Designing a nanobody against the UPF0434 protein YM304_28480

How does a binder grip a surface that offers few polar handles? This site on the UPF0434 protein YM304_28480, from Actinomycetota, is mostly nonpolar helix and loop, so a partner must match its shape without burying unpaired charges. All structures and binding effects here are computed, not measured.

Target sequence: MTLSADLLSILACPDDHGPLYYIESESVLYNPRLTRTYAVRDGIPVMLIDEATTVDAAEHDRLMQIVESDGIAPTFAD

Starting nanobody: QVQLVETGGGLVQPGGSLRLSCTASGFISSIGYITWYRQAPGKQRELVAVIFLGGGAPNYTDSVRGRFTISRDNTKNMVYLQMNSLKPEDTAVYYCNVDDDDSWGQGTQVTVSS

Here is the predicted structure of the unmutated complex.
Amino acid sequence: MTLSADLLSILACPDDHGPLYYIESESVLYNPRLTRTYAVRDGIPVMLIDEATTVDAAEHDRLMQIVESDGIAPTFAD
Amino acid sequence: QVQLVETGGGLVQPGGSLRLSCTASGFISSIGYITWYRQAPGKQRELVAVIFLGGGAPNYTDSVRGRFTISRDNTKNMVYLQMNSLKPEDTAVYYCNVDDDDSWGQGTQVTVSS
């Protein structure tokens, strides 16, 4: 269920190579730049562009509110 | 259950190359991930690279990006770490792991020294 801190520290979006937000309550790694979620299933990230879900603006706002309220840091610094 | 055996380490000069192998002695799922870690004397074990068995791009720690390549051979239950442009700072015992479980092999020593 939970990704290790070591693995999280190197995870990048397979498309733009930038950092992601691990939103554990939603079981996703989120790219706010492309508004794209990557599932985390049983503690295993599904890092495939073809299996990712692009979300609309309302869902983006919802996910970023969780990021802000829970103090979620990106997987790595720019 | 699955036993992972690391091989391919050795003594190499700076700038040289080595290819490490991670060989499974049992069943490896078609999902999950294989990681390479390394541990230098007096340092904590650090993650080096990850490959996702379901597909997708591998990821690397910053200090090895562009120099190391993790890959797999689906036909042989093998995962490789190709290490190029080796530096003395890469000297460590290298370990592979499946799904970050608590079970660790003996590792393979890589020594980069002139």

Numbering is sequential along each chain and follows no antibody scheme. Mutations are always in the binder, and each variant is made from and compared with the working design, the best so far.

1. Binder Tyr33 in CDR1 rests on target Leu7, Ile44 and Pro45. In CDR2, Phe52 meets target Leu11, Pro45 and Met47, and Asn59 meets target Ile10 and Leu11. With Tyr33Met + Phe52Trp + Asn59His, would you predict a stronger or weaker binder? Weaker. No reliable pose emerges, and with three contacts changed together, none can be singled out.

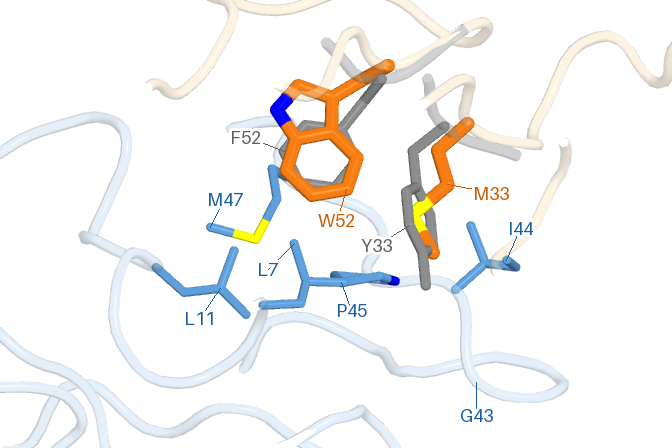
Phe52Trp and Tyr33Met near target Leu7, Leu11, Ile44, Pro45 and Met47, with old side chains gray, new ones orange and target residues blue. Dashes in these pictures mark polar contacts in a single prediction; a bond that most other predictions lack is treated as absent in the text.

2. Binder Gly56 in CDR2 grazes target Met47 and Leu48, while Asp99 in CDR3 grazes target Ile44. Consider Gly56Met + Asp99Gly. Does it raise, lower or preserve predicted binding? It lowers it sharply, leaving the pose uncertain. Removing one glycine and adding another may change the shapes these loops prefer.

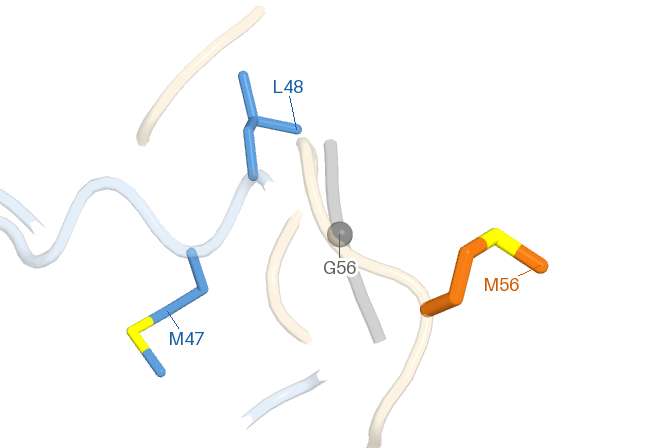
Gly56Met beside target Met47 and Leu48.

3. Binder Phe52 sits on target Leu11, Pro45 and Met47, and Gly55 brushes target Met47 and Leu48. Does Phe52Trp + Gly55Lys undermine what the working design does well? Yes, predicted binding falls steeply. There is no dependable pose to inspect, but either the larger ring or a charge beside nonpolar residues could be responsible.

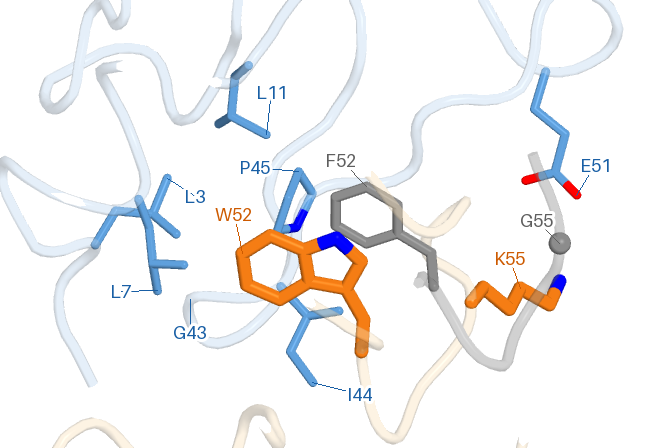
Phe52Trp and Gly55Lys with target residues including Leu11, Pro45 and Glu51.

4. Again the binder's Phe52 covers its nonpolar patch and Asp99 just reaches target Ile44. Would Phe52Glu + Asp99Ser disrupt binding? Yes, severely in the prediction, and the pose is unresolved. Burying a carboxylate in place of a ring is probably costly, though the serine may contribute.

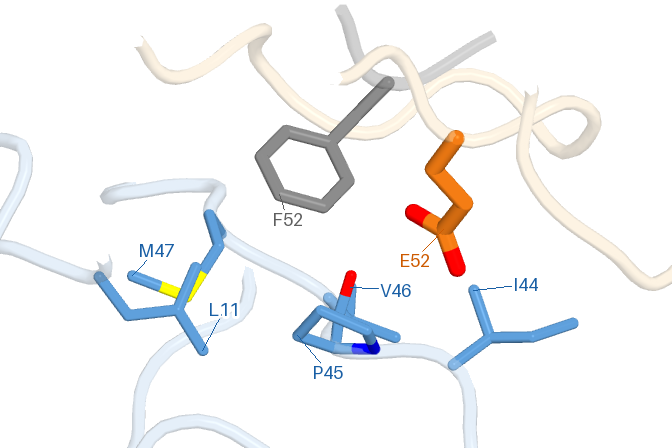
Phe52Glu among target Leu11, Ile44, Pro45, Val46 and Met47.

5. Binder Tyr33 lies against target Leu7, Ile44 and Pro45, and Gly56 skims target Met47 and Leu48. Is the Tyr33Arg + Gly56Asn variant predicted to bind more tightly? No, far more weakly, with no trustworthy pose. Both mutations bring polar groups to greasy surfaces, which may repay little of the cost of shedding water.

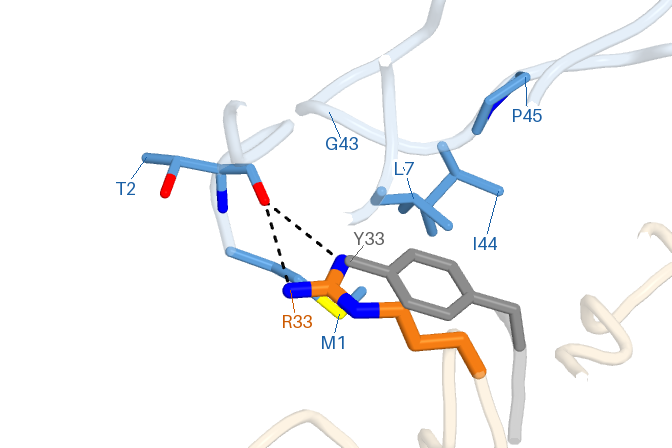
Tyr33Arg near target residues including Leu7, Ile44 and Pro45.

6. Binder Asp99 makes only glancing contact with target Ile44. If Asp99Glu is made, do you expect a stronger or weaker binder? Stronger, by prediction. Glu99 settles against target Ile44, probably because its extra methylene adds reach while keeping the charge. Framework Tyr37 also gains a hydrogen bond to target Asp6. This becomes the working design.

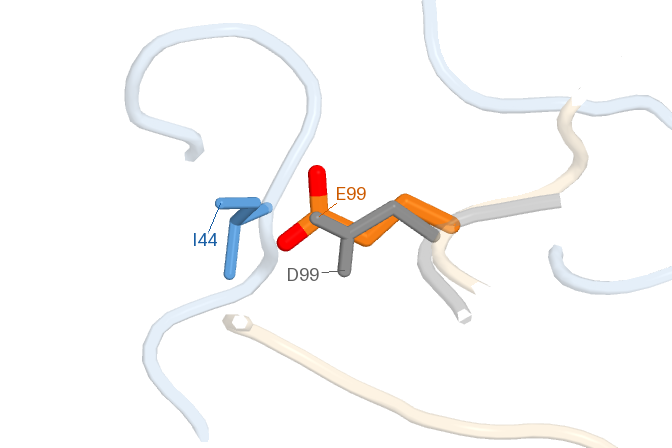
Asp99Glu beside target Ile44.

7. Binder Leu53 in CDR2 has no lasting target contact. Asn59 touches target Ile10 and Leu11 and hydrogen-bonds to the backbone of target Ala12. Does Leu53Ile + Asn59Tyr raise, lower or preserve predicted binding? It raises it greatly. Tyr59 keeps those interactions and adds packing on target Ala12 and Met47, although the binder's Tyr37 loses its hydrogen bond. Ile53 makes no steady contact, so the ring is the likelier cause, but it is not isolated. Both mutations carry forward.

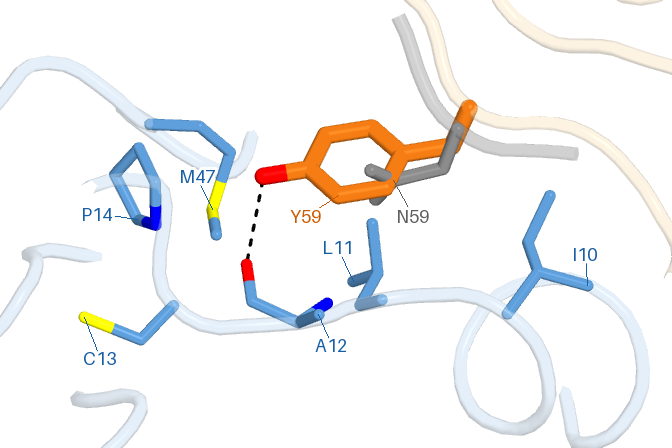
Asn59Tyr against target Ile10 through Pro14 and Met47.

8. Binder Gly55 now grazes target Leu48, and Asp101 in CDR3 has no regular target contact. Does Gly55Ser + Asp101Ser undermine the working design? Yes, predicted binding drops heavily and the pose becomes unreliable. The contacts do not explain why.

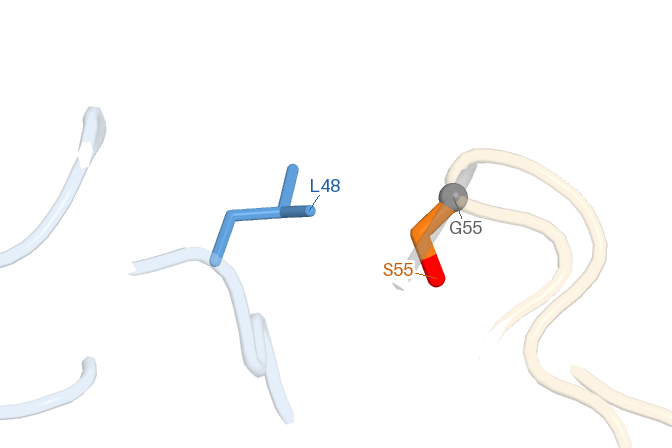
Gly55Ser near target Leu48, with the variant laid onto the earlier design's pose.

9. Binder Ala57 in CDR2 does not consistently reach the target. Would Ala57Ile disrupt binding? Yes, it is predicted to weaken it. Ile57 reaches target Pro14, but the binder's Tyr33 loses contact with target Pro45. In this version of the loop, the new contact may come at the expense of fit elsewhere.

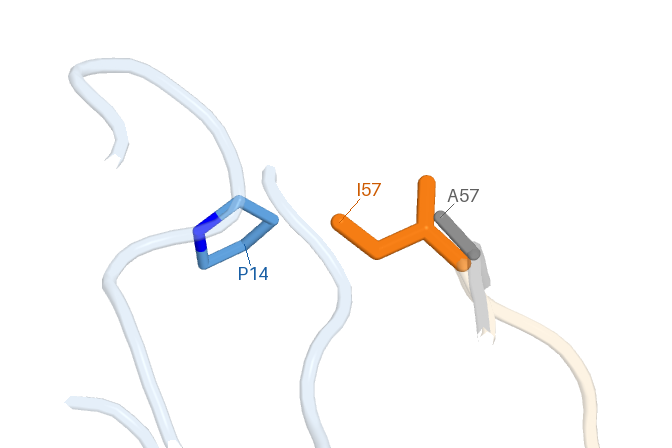
Ala57Ile beside target Pro14.

10. Binder Tyr33 and Phe52 flank target Pro45, while Tyr59 spans target Ile10, Leu11, Ala12 and Met47. Does Tyr33Lys + Phe52Trp + Tyr59His bind more tightly? No, computed binding is much weaker, with no settled pose. Replacing three fitted rings probably sacrifices much packing, though their shares cannot be separated.

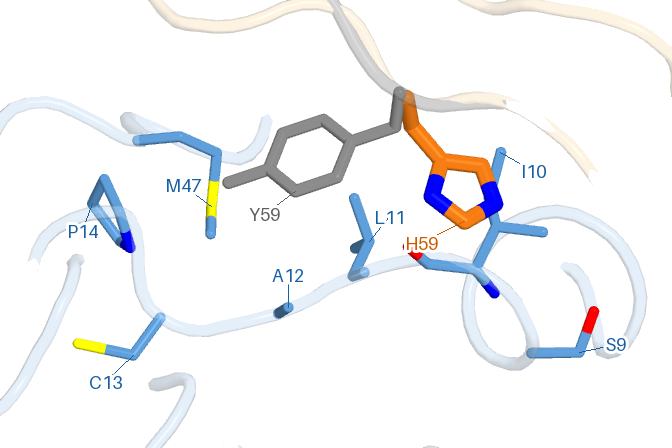
Tyr59His near target Ser9 through Pro14 and Met47, with the variant laid onto the earlier design's pose.

11. Binder Gly55 and Gly56 both brush target Leu48, and Gly56 also brushes target Met47. Would you predict Gly55Leu + Gly56Ala to be stronger or weaker? Far weaker, and the pose is in doubt. Nonpolar side chains suit these neighbors in principle, but the loop may lack room or need a backbone bend that favors glycine.

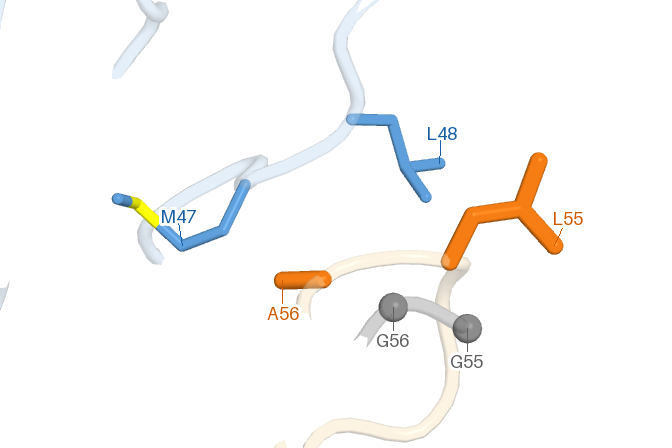
Gly55Leu and Gly56Ala near target Met47 and Leu48, with the variant laid onto the earlier design's pose.

12. Binder Gly54 in CDR2 makes light contact with target Leu48. Consider Gly54Arg. Does it raise, lower or preserve predicted binding? It lowers it greatly. No convincing pose is found, so perhaps the loop as it stands cannot place so long a side chain.

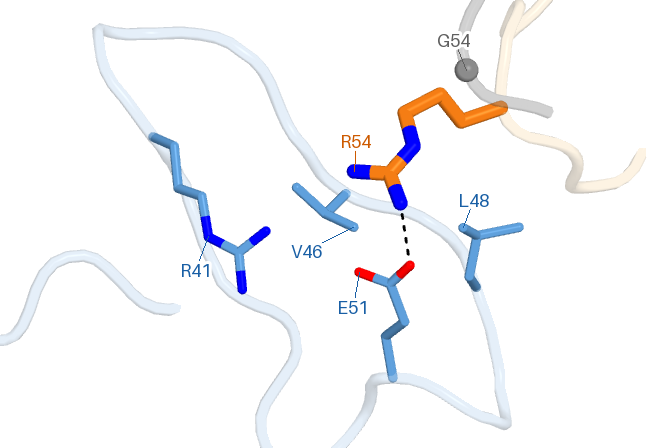
Gly54Arg near target Arg41, Val46, Leu48 and Glu51.

13. Binder Gly54 and Gly55 skim target Leu48, and Ala57 has no steady contact. Does Gly54Arg + Gly55Ser + Ala57Ile undermine the working design? No, it builds on it, improving predicted binding. Arg54 forms a salt bridge with target Glu51 and joins Ser55 in packing on target Leu48. Ile57 grazes target Pro14 and Met47, while the binder's Tyr37 loses its packing on target Asp6. Each mutation has appeared in a losing variant, so they seem to cooperate, perhaps by reshaping the loop. All three enter the working design.

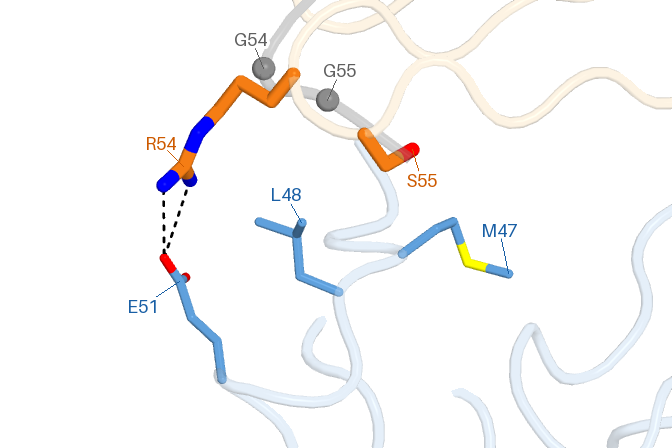
Gly54Arg and Gly55Ser with target Met47, Leu48 and Glu51.

14. Binder Arg54 lies along target Leu48 and pairs with target Glu51. Would Arg54His disrupt binding? Yes, the predicted loss is large. His54 only brushes the leucine and forms no salt bridge. Shorter and mostly uncharged, histidine apparently cannot do either job of arginine in this loop.

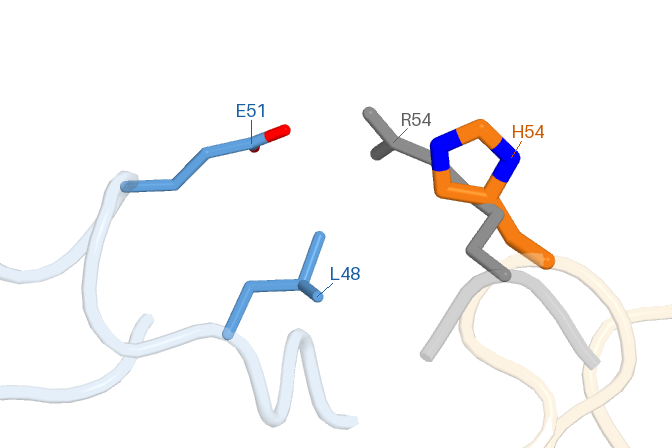
Arg54His near target Leu48 and Glu51.

15. Binder Tyr33 now contacts target Leu7 and Ile44, Phe52 covers target Leu11, Pro45 and Met47, and Tyr59 hydrogen-bonds to target Ala12. Is Tyr33Val + Phe52Leu + Tyr59Phe predicted to bind more tightly? No, much more weakly. Val33 and Glu99 both lose target Ile44, and Leu52 loses target Leu11. Phe59 keeps its packing but, lacking a hydroxyl, makes no hydrogen bond. Gains elsewhere, including the bond from binder Tyr37 to target Asp6, do not compensate. Nonpolar character alone seems insufficient.

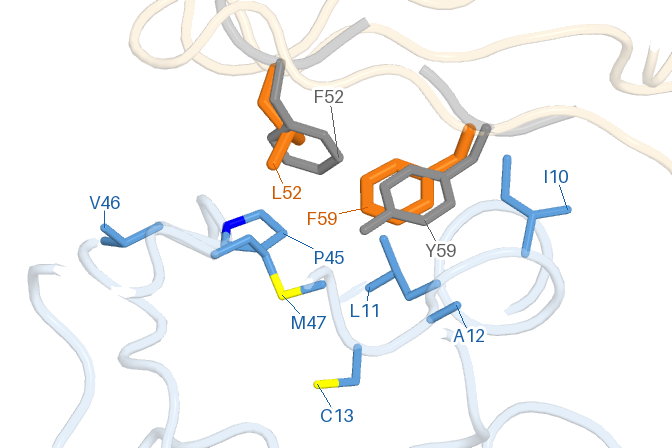
Tyr59Phe and Phe52Leu with target Ile10 through Cys13 and Pro45 through Met47.

16. Binder Ile57 lightly touches target Pro14 and Met47. If Ile57Val is made, is the predicted binder stronger or weaker? Neither; it is comparable. Val57 packs on target Pro14, suggesting that isoleucine's extra carbon adds little. The working design keeps Ile57.

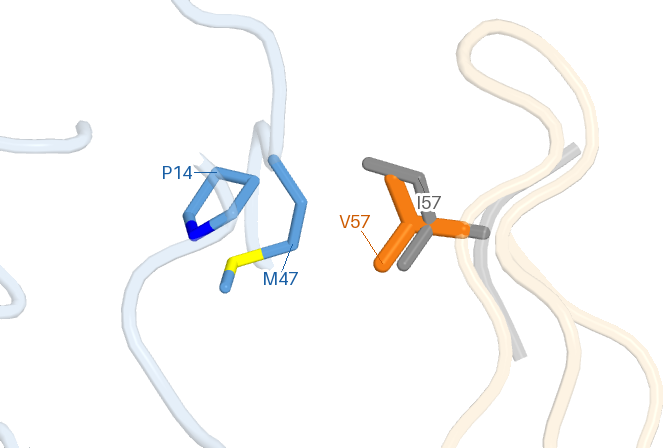
Ile57Val near target Pro14 and Met47.

17. Binder Ile53 has no stable target contact, while Tyr59 covers target Ile10, Leu11, Ala12 and Met47. Does Ile53Leu + Tyr59Asn, which restores two starting residues, raise, lower or preserve predicted binding? It lowers it markedly. Asn59 keeps the backbone hydrogen bond but packs only on target Ile10, and binder Arg54 comes close to the like charge of target Arg41. Together with the previous Phe59 variant, this suggests that both ring and hydroxyl matter, although neither is tested alone.

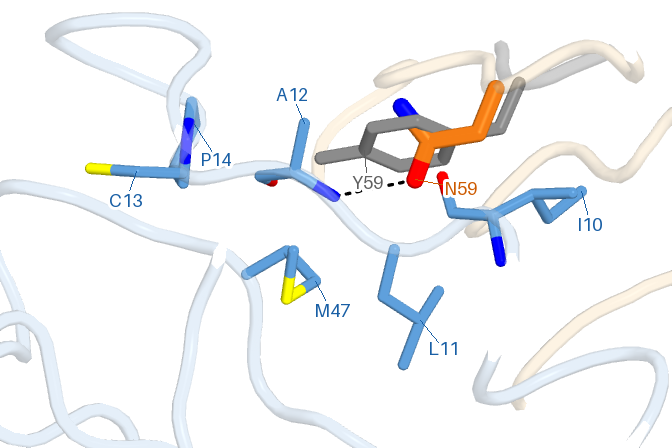
Tyr59Asn near target Ile10 through Pro14 and Met47.

18. Binder Ser55 rests on target Leu48, and Ile57 grazes target Pro14 and Met47. Does Ser55Leu + Ile57Met undermine the working design? Yes, predicted binding is far weaker. Leu55 still meets the leucine and Met57 packs on the proline, so the contacts leave the loss unexplained.

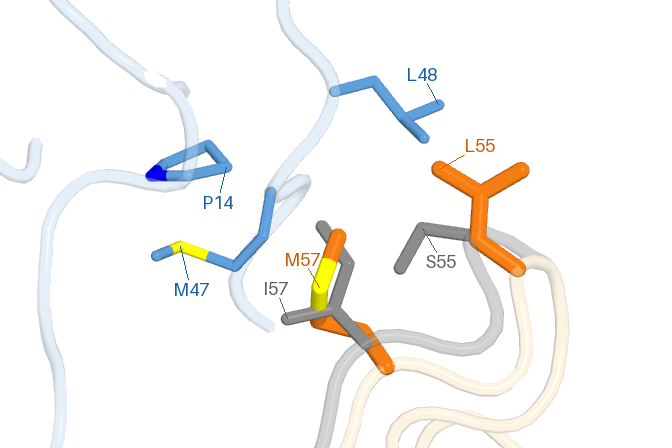
Ser55Leu and Ile57Met with target Pro14, Met47 and Leu48.

19. Binder Tyr59 combines packing on target Ile10, Leu11, Ala12 and Met47 with its backbone hydrogen bond. Would Tyr59Trp disrupt binding? Yes, badly in the prediction, and no firm pose remains. The wider indole probably cannot fit the same space while placing its donor where tyrosine does.

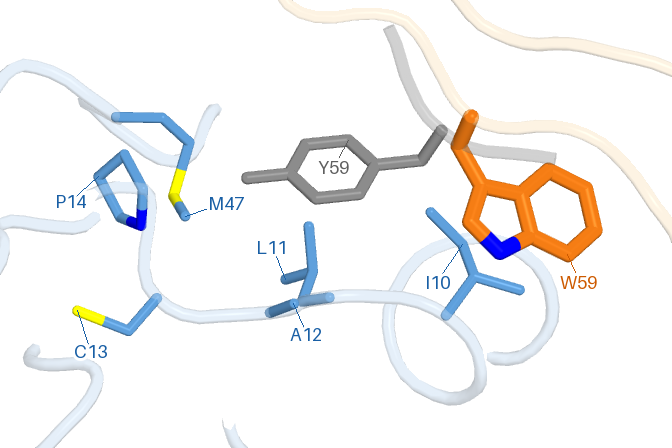
Tyr59Trp near target Ile10 through Pro14 and Met47.

The best design is variant 13, carrying Leu53Ile + Gly54Arg + Gly55Ser + Ala57Ile + Asn59Tyr + Asp99Glu. It is predicted to bind far better than the start, with a confidently modelled interface.

Final nanobody: QVQLVETGGGLVQPGGSLRLSCTASGFISSIGYITWYRQAPGKQRELVAVIFIRSGIPYYTDSVRGRFTISRDNTKNMVYLQMNSLKPEDTAVYYCNVEDDDSWGQGTQVTVSS

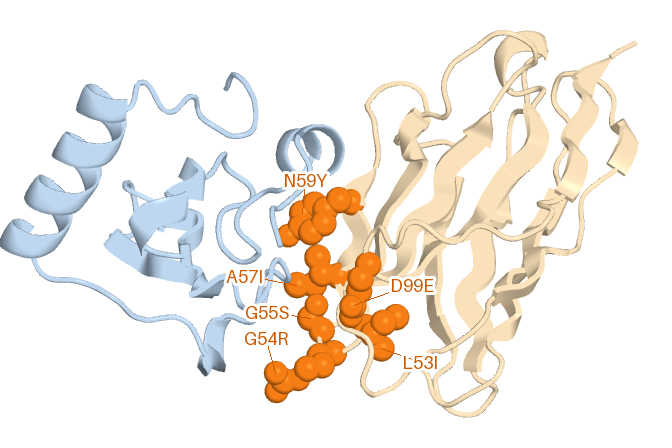
The whole final complex, with the target pale blue, the binder pale orange and side chains that differ from the start as orange spheres.

What does this target want? The predictions favor fitted aromatic rings over its nonpolar center: binder Tyr33 on target Leu7 and Ile44, Phe52 on target Leu11, Pro45 and Met47, and Tyr59 across target Ile10 through Ala12 and Met47, with a hydrogen bond to the Ala12 backbone. Binder Leu47 and Val50, never varied, add packing on the target helix around Leu7, and Asp100 hydrogen-bonds to target Ser4.

Around that center, the predictions favor binder Glu99 for reaching target Ile44 and Arg54 for pairing with target Glu51. The arginine succeeds only in the loop that also has the small Ser55 and branched Ile57, where valine then serves about as well as isoleucine.

They disfavor tryptophan at binder position 59 and histidine at 54. More tentatively, since these mutations come only in combinations, they argue against charged or smaller side chains at 33 and 52, tryptophan at 52, bulk at 55 and replacement of Gly56.